The target is the L-amino acid N-acyltransferase YncA from Thalassobaculum.

Target sequence: MTLETVRSKPAGLPSTDLPPIVFIPAGAEDIDRLVDLKVAVMRGELERLGRYTPERAREKFVARFSPERTRLIDLDGRFAGCVTVTDHGAHVEIEHLYLTPACHGSGLGSRIMGVLMDEARALGKPIRLTVLNGSPANRFYQRLGFVETERDPIDIQYFWTP

Starting minibinder sequence: MTEAELVEDLIRRALAAARAEAGKGFSLADVEEVERVLRREAKTYDEFRSALFNLANDERLPKELRAVLRRFYRDEFLSKD

Nothing here was tested at the bench, and all structures and effects on binding are model predictions.

The first mutant changes the binder's Ala67 to Tyr, Glu76 to Asn and Phe77 to Val, all in helix 4. Ala67 grazes the target's Glu150, the other two graze its Arg64, and Phe77 also brushes Glu95. The prediction is that binding goes down, so the starting design remains the reference, the best design so far. None of the new residues makes a firm contact, while the binder's Arg74 leaves Ile154 and the backbone of its Asp75 loses a hydrogen bond to Arg64. Marginal residues may thus help to position their neighbours.

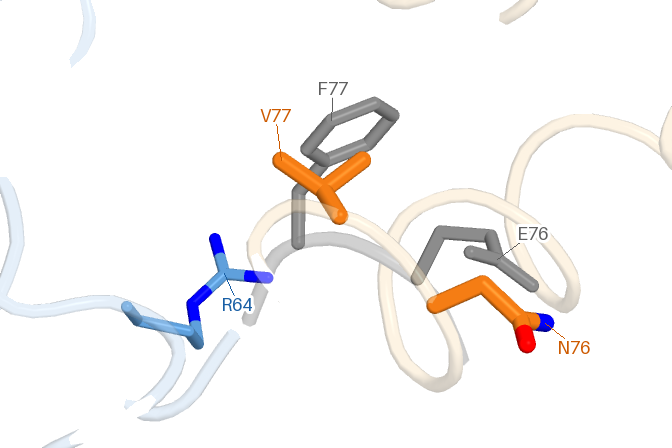
Phe77 to Val and Glu76 to Asn near the target's Arg64, with old side chains in gray, new ones in orange and target residues in blue. These views use one predicted model apiece and draw its polar contacts as dashes; the text goes by what most predictions agree on, which may be fewer bonds.

The next mutant changes Asp81 to Phe at the tip of the binder's C-terminal tail, where the aspartate forms salt bridges with the target's Arg51 and Arg56. In silico, this should raise affinity, and the mutant becomes the reference. Phe81 lies against Arg51 and gives up both bridges. The contacts do not explain the gain, which may owe as much to removing the aspartate as to adding a ring.

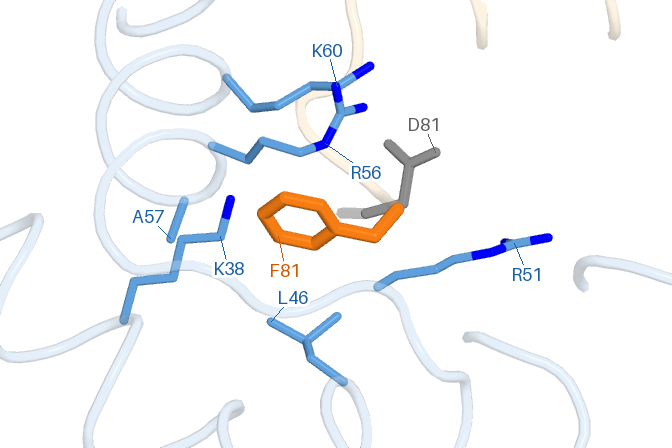
Asp81 to Phe, with the target's Arg51, Arg56 and Lys60.

Arg49 to Lys and Ser50 to Asp, in helix 3, are tried with Lys80 to Pro in the tail. Arg49 pairs with the target's Glu93 and Glu95, Ser50 hydrogen-bonds to His88, and Lys80 touches Thr130 and Leu132. This binder is predicted to be weaker than the reference. Asp50 gains a salt bridge to Arg69, but Lys49 holds only Glu95, and Pro80 shifts to Met1 and Leu46. Lysine's smaller charged group may span two glutamates less well, though the proline could equally be responsible.

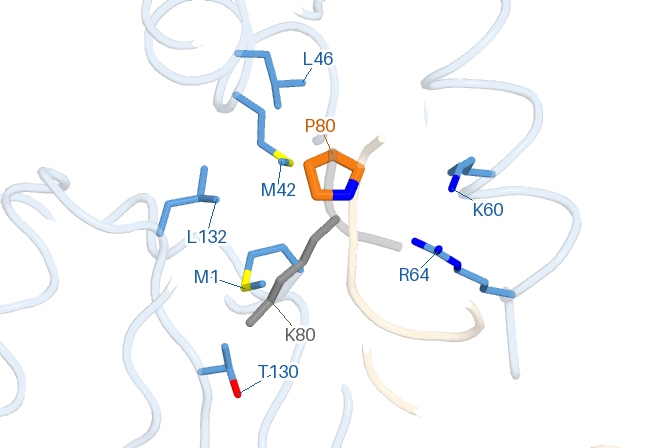
Lys80 to Pro, with the target's Met1, Leu46, Thr130 and Leu132.

Ser79 to Asp alters a tail residue that lies against the target's Lys60, Phe61 and Arg64 and hydrogen-bonds to His96 and, through its backbone, to Lys38. The computed verdict is a gain, and the change is kept. Asp79 retains these contacts and adds a salt bridge to Lys38. A short acidic side chain probably suits this hollow because basic residues surround it.

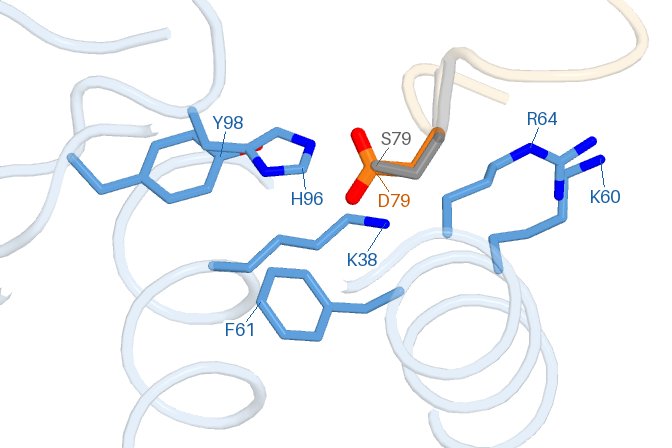
Ser79 to Asp among the target's Lys38, Lys60, Phe61, Arg64 and His96.

Leu78 to Arg and Lys80 to Tyr flank that aspartate. Both old residues touch the target's Thr130, while Leu78 also makes a backbone hydrogen bond to Arg64 and Lys80 rests on Leu132. Here the model calls binding up, and both changes enter the reference. Arg78 forms salt bridges with Glu93 and Glu95, and Tyr80 lies on Leu132. Added positive charge at the acidic pair is a plausible cause, although neither change is isolated.

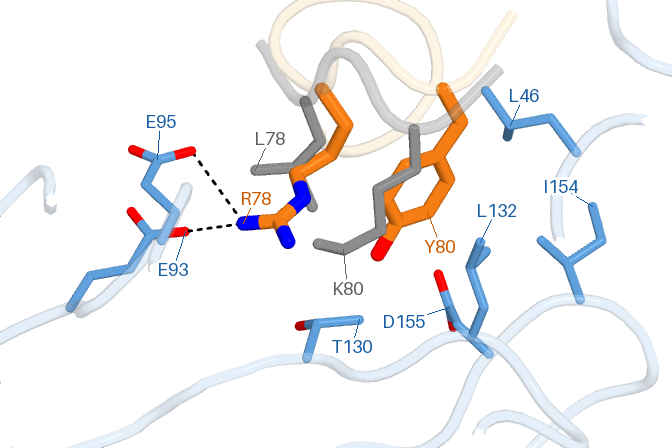
Leu78 to Arg and Lys80 to Tyr, with the target's Glu93, Glu95, Thr130 and Leu132.

Another mutant combines Asn54 to Asp, Phe77 to Met and Phe81 to Tyr. Asn54, in helix 3, hydrogen-bonds to the backbone of the target's His88, Phe77 skims Arg64, and Phe81 rests on Arg51 and Ile154. In silico, affinity should fall sharply. Asp54 trades His88 for Gly89, Ala90 and His91, Met77 stays marginal, and Tyr81 adds contacts with Leu132 and Asp155. These contacts do not account for so large a loss, though aspartate cannot donate a hydrogen bond as asparagine does.

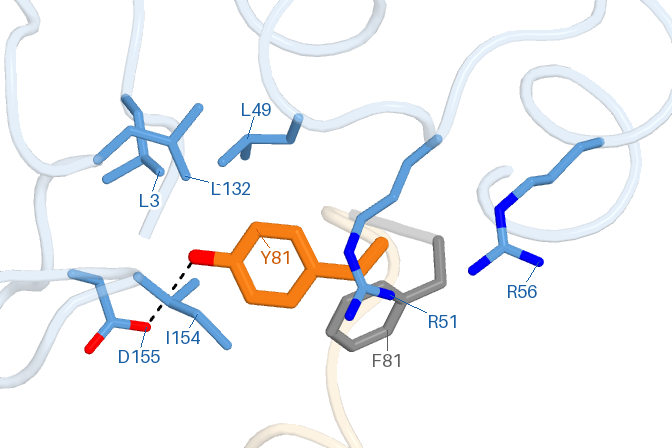
Phe81 to Tyr, with the target's Arg51, Leu132, Ile154 and Asp155.

Tyr80 to His replaces the ring resting on the target's Leu132. The resulting binder is expected to be weaker than the reference. His80 touches the same leucine, so the contacts reveal little, but a smaller, more polar ring may cover it less well.

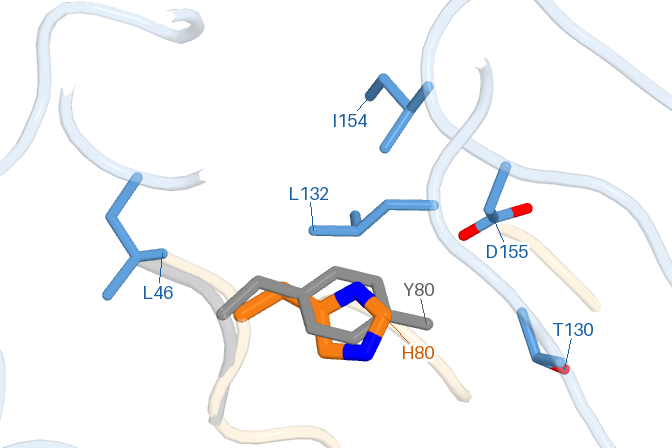
Tyr80 to His beside the target's Leu132.

Phe81 to Trp enlarges the terminal residue, which lies on the target's Arg51 and Ile154 and makes a backbone hydrogen bond to Arg56. The predicted verdict is neutral, and Phe81 stays. Trp81 settles against Arg56 and Lys60 instead, suggesting that the chain end has more than one acceptable resting place.

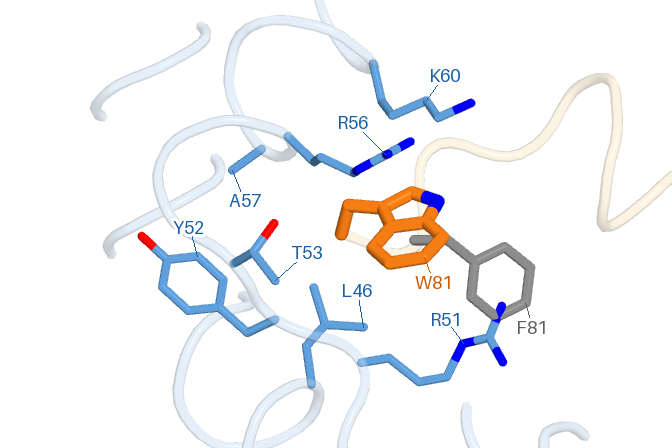
Phe81 to Trp, with the target's Arg51, Arg56 and Lys60.

Arg74 to Lys alters a helix 4 residue that pairs with the target's Asp152 and Asp155 and leans on Ile154. The model's call is that binding drops. Lys74 keeps both salt bridges but loses Ile154, and the binder's Arg66 parts from Glu150. Charge alone seems insufficient here, with arginine's longer, flatter side chain supplying useful packing.

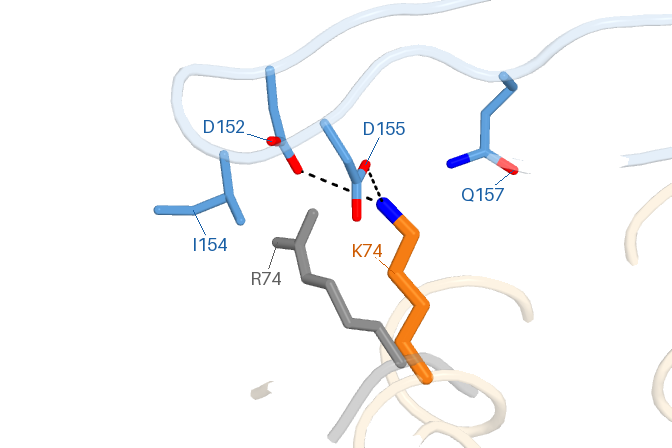
Arg74 to Lys, with the target's Asp152, Ile154 and Asp155.

Lys63 to Arg and Arg66 to Leu, in helix 4, accompany Phe81 to Ile. Lys63 grazes the target's Glu150, Arg66 forms a salt bridge with it, and Phe81 spans Arg51 and Ile154. In silico, affinity should be essentially unaltered, and the reference stands. Arg63 and Leu66 make no lasting contact, while Ile81 retains Ile154 and the backbone bond to Arg56. Unless the effects cancel, both the Arg66 bridge and the terminal ring are dispensable.

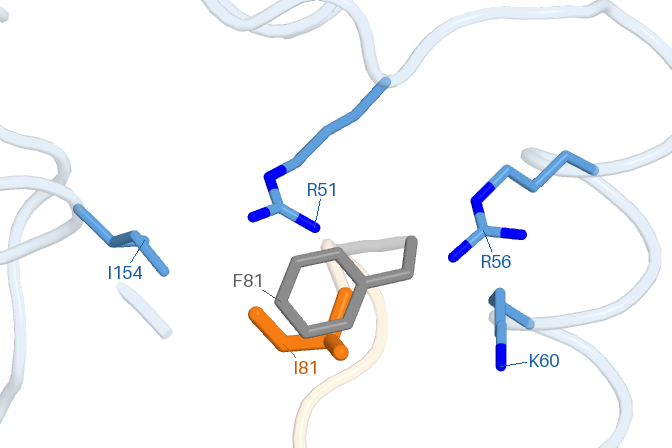
Phe81 to Ile, with the target's Arg51, Arg56 and Ile154.

Arg49 to Glu, Asn54 to Leu and Phe77 to Glu replace the residues that respectively pair with the target's Glu93 and Glu95, bond to the His88 backbone and skim Arg64. This binder is predicted to be far weaker than the reference. The model cannot place it reliably, so its contacts are unknown. Glu49 would face two like charges and Leu54 has no side-chain hydrogen bond to offer, either of which could contribute.

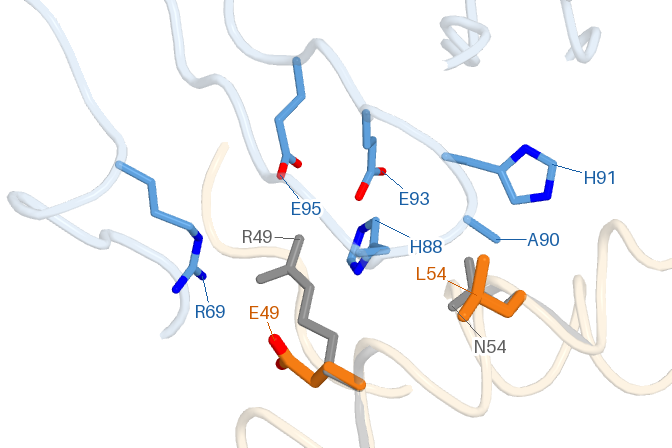
Arg49 to Glu and Asn54 to Leu, laid onto the reference pose near the target's His88, Glu93 and Glu95.

Arg49 to Trp is combined with Glu76 to Asp and Phe77 to Ile. Arg49 bridges the target's two glutamates, the Glu76 backbone bonds to Arg64, and Phe77 brushes that same arginine. The computed verdict is a large loss. Trp49 lies on Arg64, the other two make little or no contact, and the binder's Asp79 loses Phe61 and its backbone bond to Lys38. Losing the Arg49 bridges is a likely contributor, though a displaced tail may also matter.

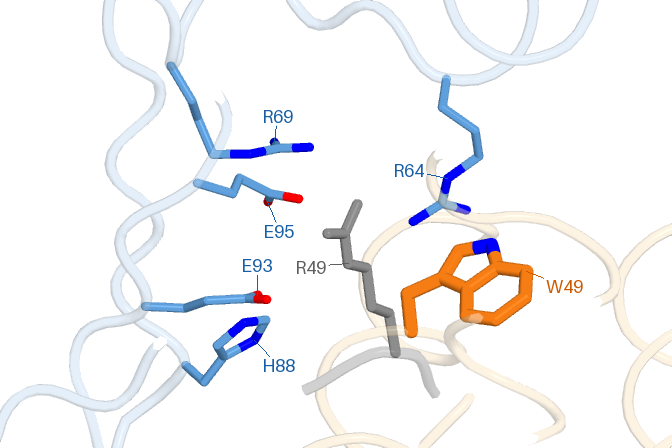
Arg49 to Trp, with the target's Arg64, Glu93 and Glu95.

Arg70 to Leu, in helix 4, comes with Tyr80 to Asn. Arg70 forms a salt bridge with the target's Glu150 and a hydrogen bond with Gln157, while Tyr80 covers Leu132. Binding is predicted to go down. Leu70 only grazes Gln157, the binder's Arg66 also releases Glu150, and Asn80 moves to Leu46. Leaving Glu150 without these partners is a plausible cost.

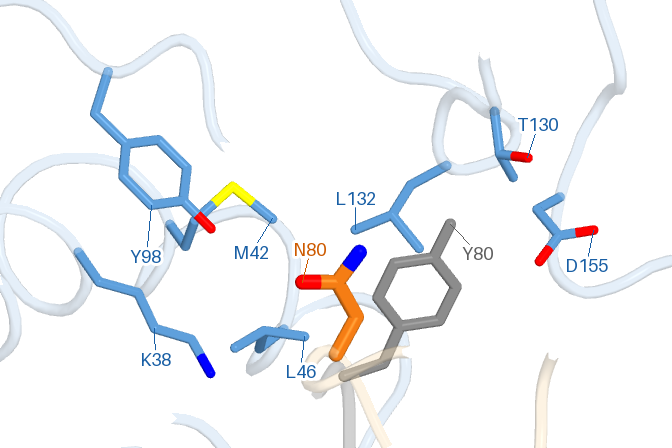
Tyr80 to Asn, with the target's Lys38, Leu46 and Leu132.

Tyr80 to Asn is tried again, now with Asn57 to Gly and Arg78 to Lys. Tyr80 sits on the target's Leu132, Asn57 in helix 3 touches His91 and hydrogen-bonds to Arg128, and Arg78 pairs with Glu93 and Glu95. In silico, this should raise affinity, and all three changes are carried forward. Lys78 keeps both bridges and adds a backbone bond to Arg64, while Asn80 bonds to Lys38. Gly57 hardly touches the target, but the binder's Phe53 and Asn54 gain hydrogen bonds to Arg128 and His91, perhaps because helix 3 can sit closer. No single change can be credited, but the result points to Leu70 as the previous mutant's likelier liability.

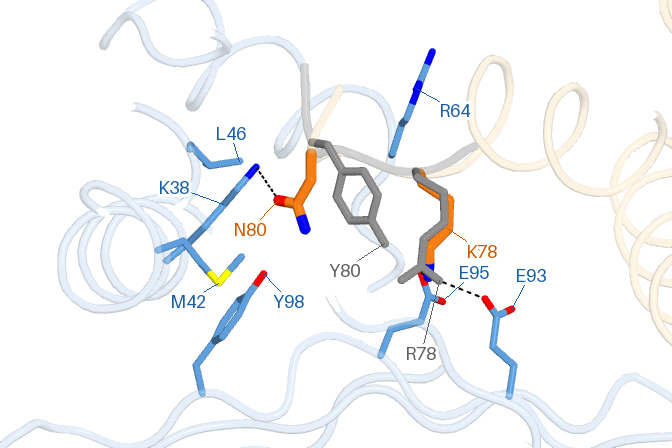
Tyr80 to Asn and Arg78 to Lys, with the target's Lys38, Leu46, Arg64, Glu93 and Glu95.

Asp79 to Ile replaces the residue that pairs with the target's Lys38 and hydrogen-bonds to His96. This binder is expected to be weaker than the reference. Ile79 still touches Phe61, Arg64 and His96 but loses the polar bonds, and the binder's Asn80 and Phe81 lose hydrogen bonds too. The aspartate appears to anchor the whole tail.

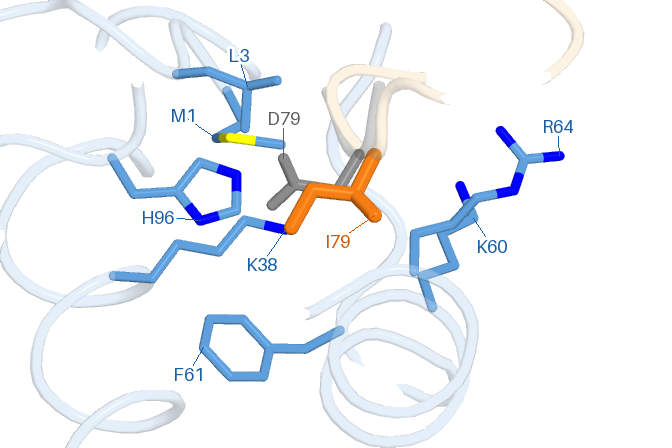
Asp79 to Ile among the target's Lys38, Phe61, Arg64 and His96.

Gly57 to Tyr puts a large ring where the binder only skims the target's His91 and Arg128. The predicted verdict is a loss. Tyr57 lies on Arg128 and bonds to Gln157, but the recently gained contacts of the binder's Phe53 and Asn54 disappear. Bulk here probably holds helix 3 away from the target.

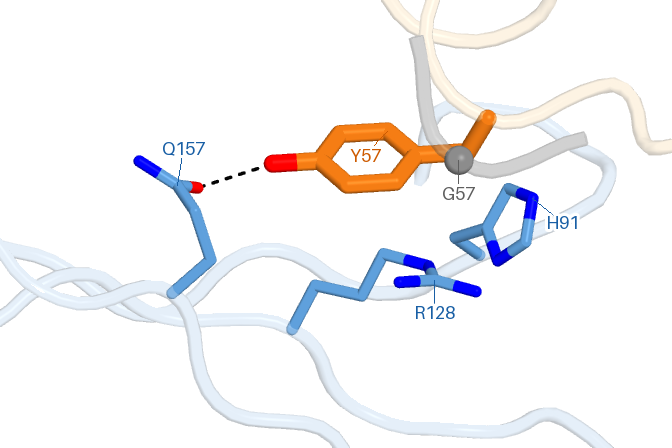
Gly57 to Tyr, with the target's His91, Arg128 and Gln157.

Phe81 to Ala removes the ring that touches the target's Arg51, Leu132 and Ile154. The model calls binding flat, so Phe81 is retained. Ala81 makes backbone hydrogen bonds to Arg51 and Arg56. Since Trp and Ala both match Phe, the early gain here probably came from removing the aspartate.

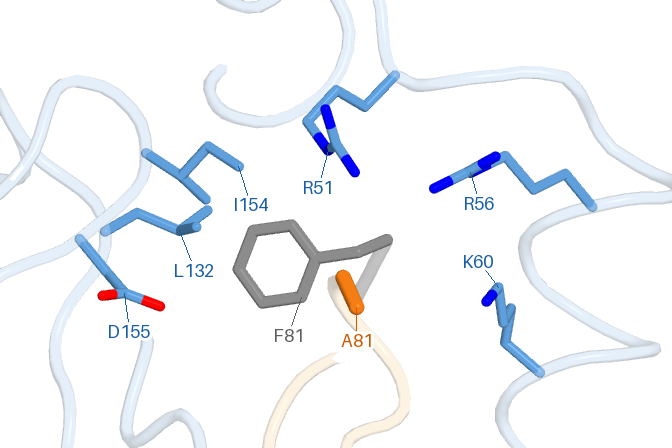
Phe81 to Ala, with the target's Arg51, Arg56, Leu132 and Ile154.

The best design overall carries Asn57 to Gly, Leu78 to Lys, Ser79 to Asp, Lys80 to Asn and Asp81 to Phe. It is predicted to bind far better than the starting design, with a confidently modelled interface.

Final sequence: MTEAELVEDLIRRALAAARAEAGKGFSLADVEEVERVLRREAKTYDEFRSALFNLAGDERLPKELRAVLRRFYRDEFKDNF

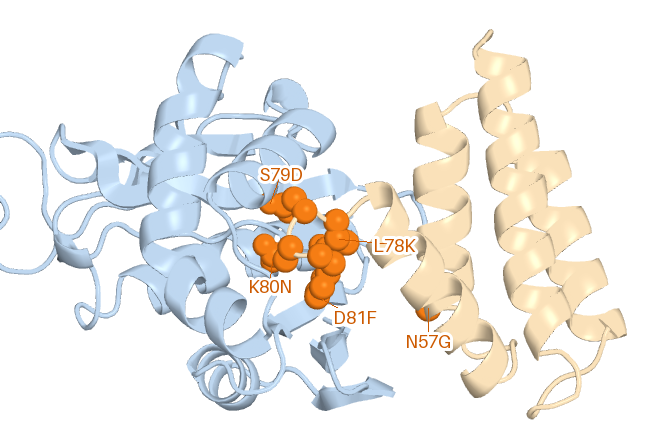
The final complex, with the target in pale blue, the binder in pale orange and the side chains that differ from the start as orange spheres.

Against this target, the predictions favor a binder that meets two acidic patches with positive charge. Arg49 and a basic residue at 78 serve the target's Glu93 and Glu95, while Arg70 and Arg74 serve its Glu150, Asp152 and Asp155, with arginine preferred to lysine at 74. They also favor aspartate at 79, facing the target's Lys38 and His96, and a helix 3 that lies close to its His88, His91 and Arg128, with Asn54 for hydrogen bonding and little bulk at 57. The binder's Ser50, Phe53 and Tyr73 contribute contacts from start to finish, though the last two are never varied.

Position 80 depends on context, with Tyr or Asn appearing in improved designs, and position 81 accepts uncharged side chains of very different sizes. The predictions argue against aspartate at 81, isoleucine at 79, histidine in place of Tyr80 and tyrosine at 57. Every mutant that replaces Arg49, Asn54, Arg70 or Phe77 is also predicted to bind worse, although none of those changes is tested alone.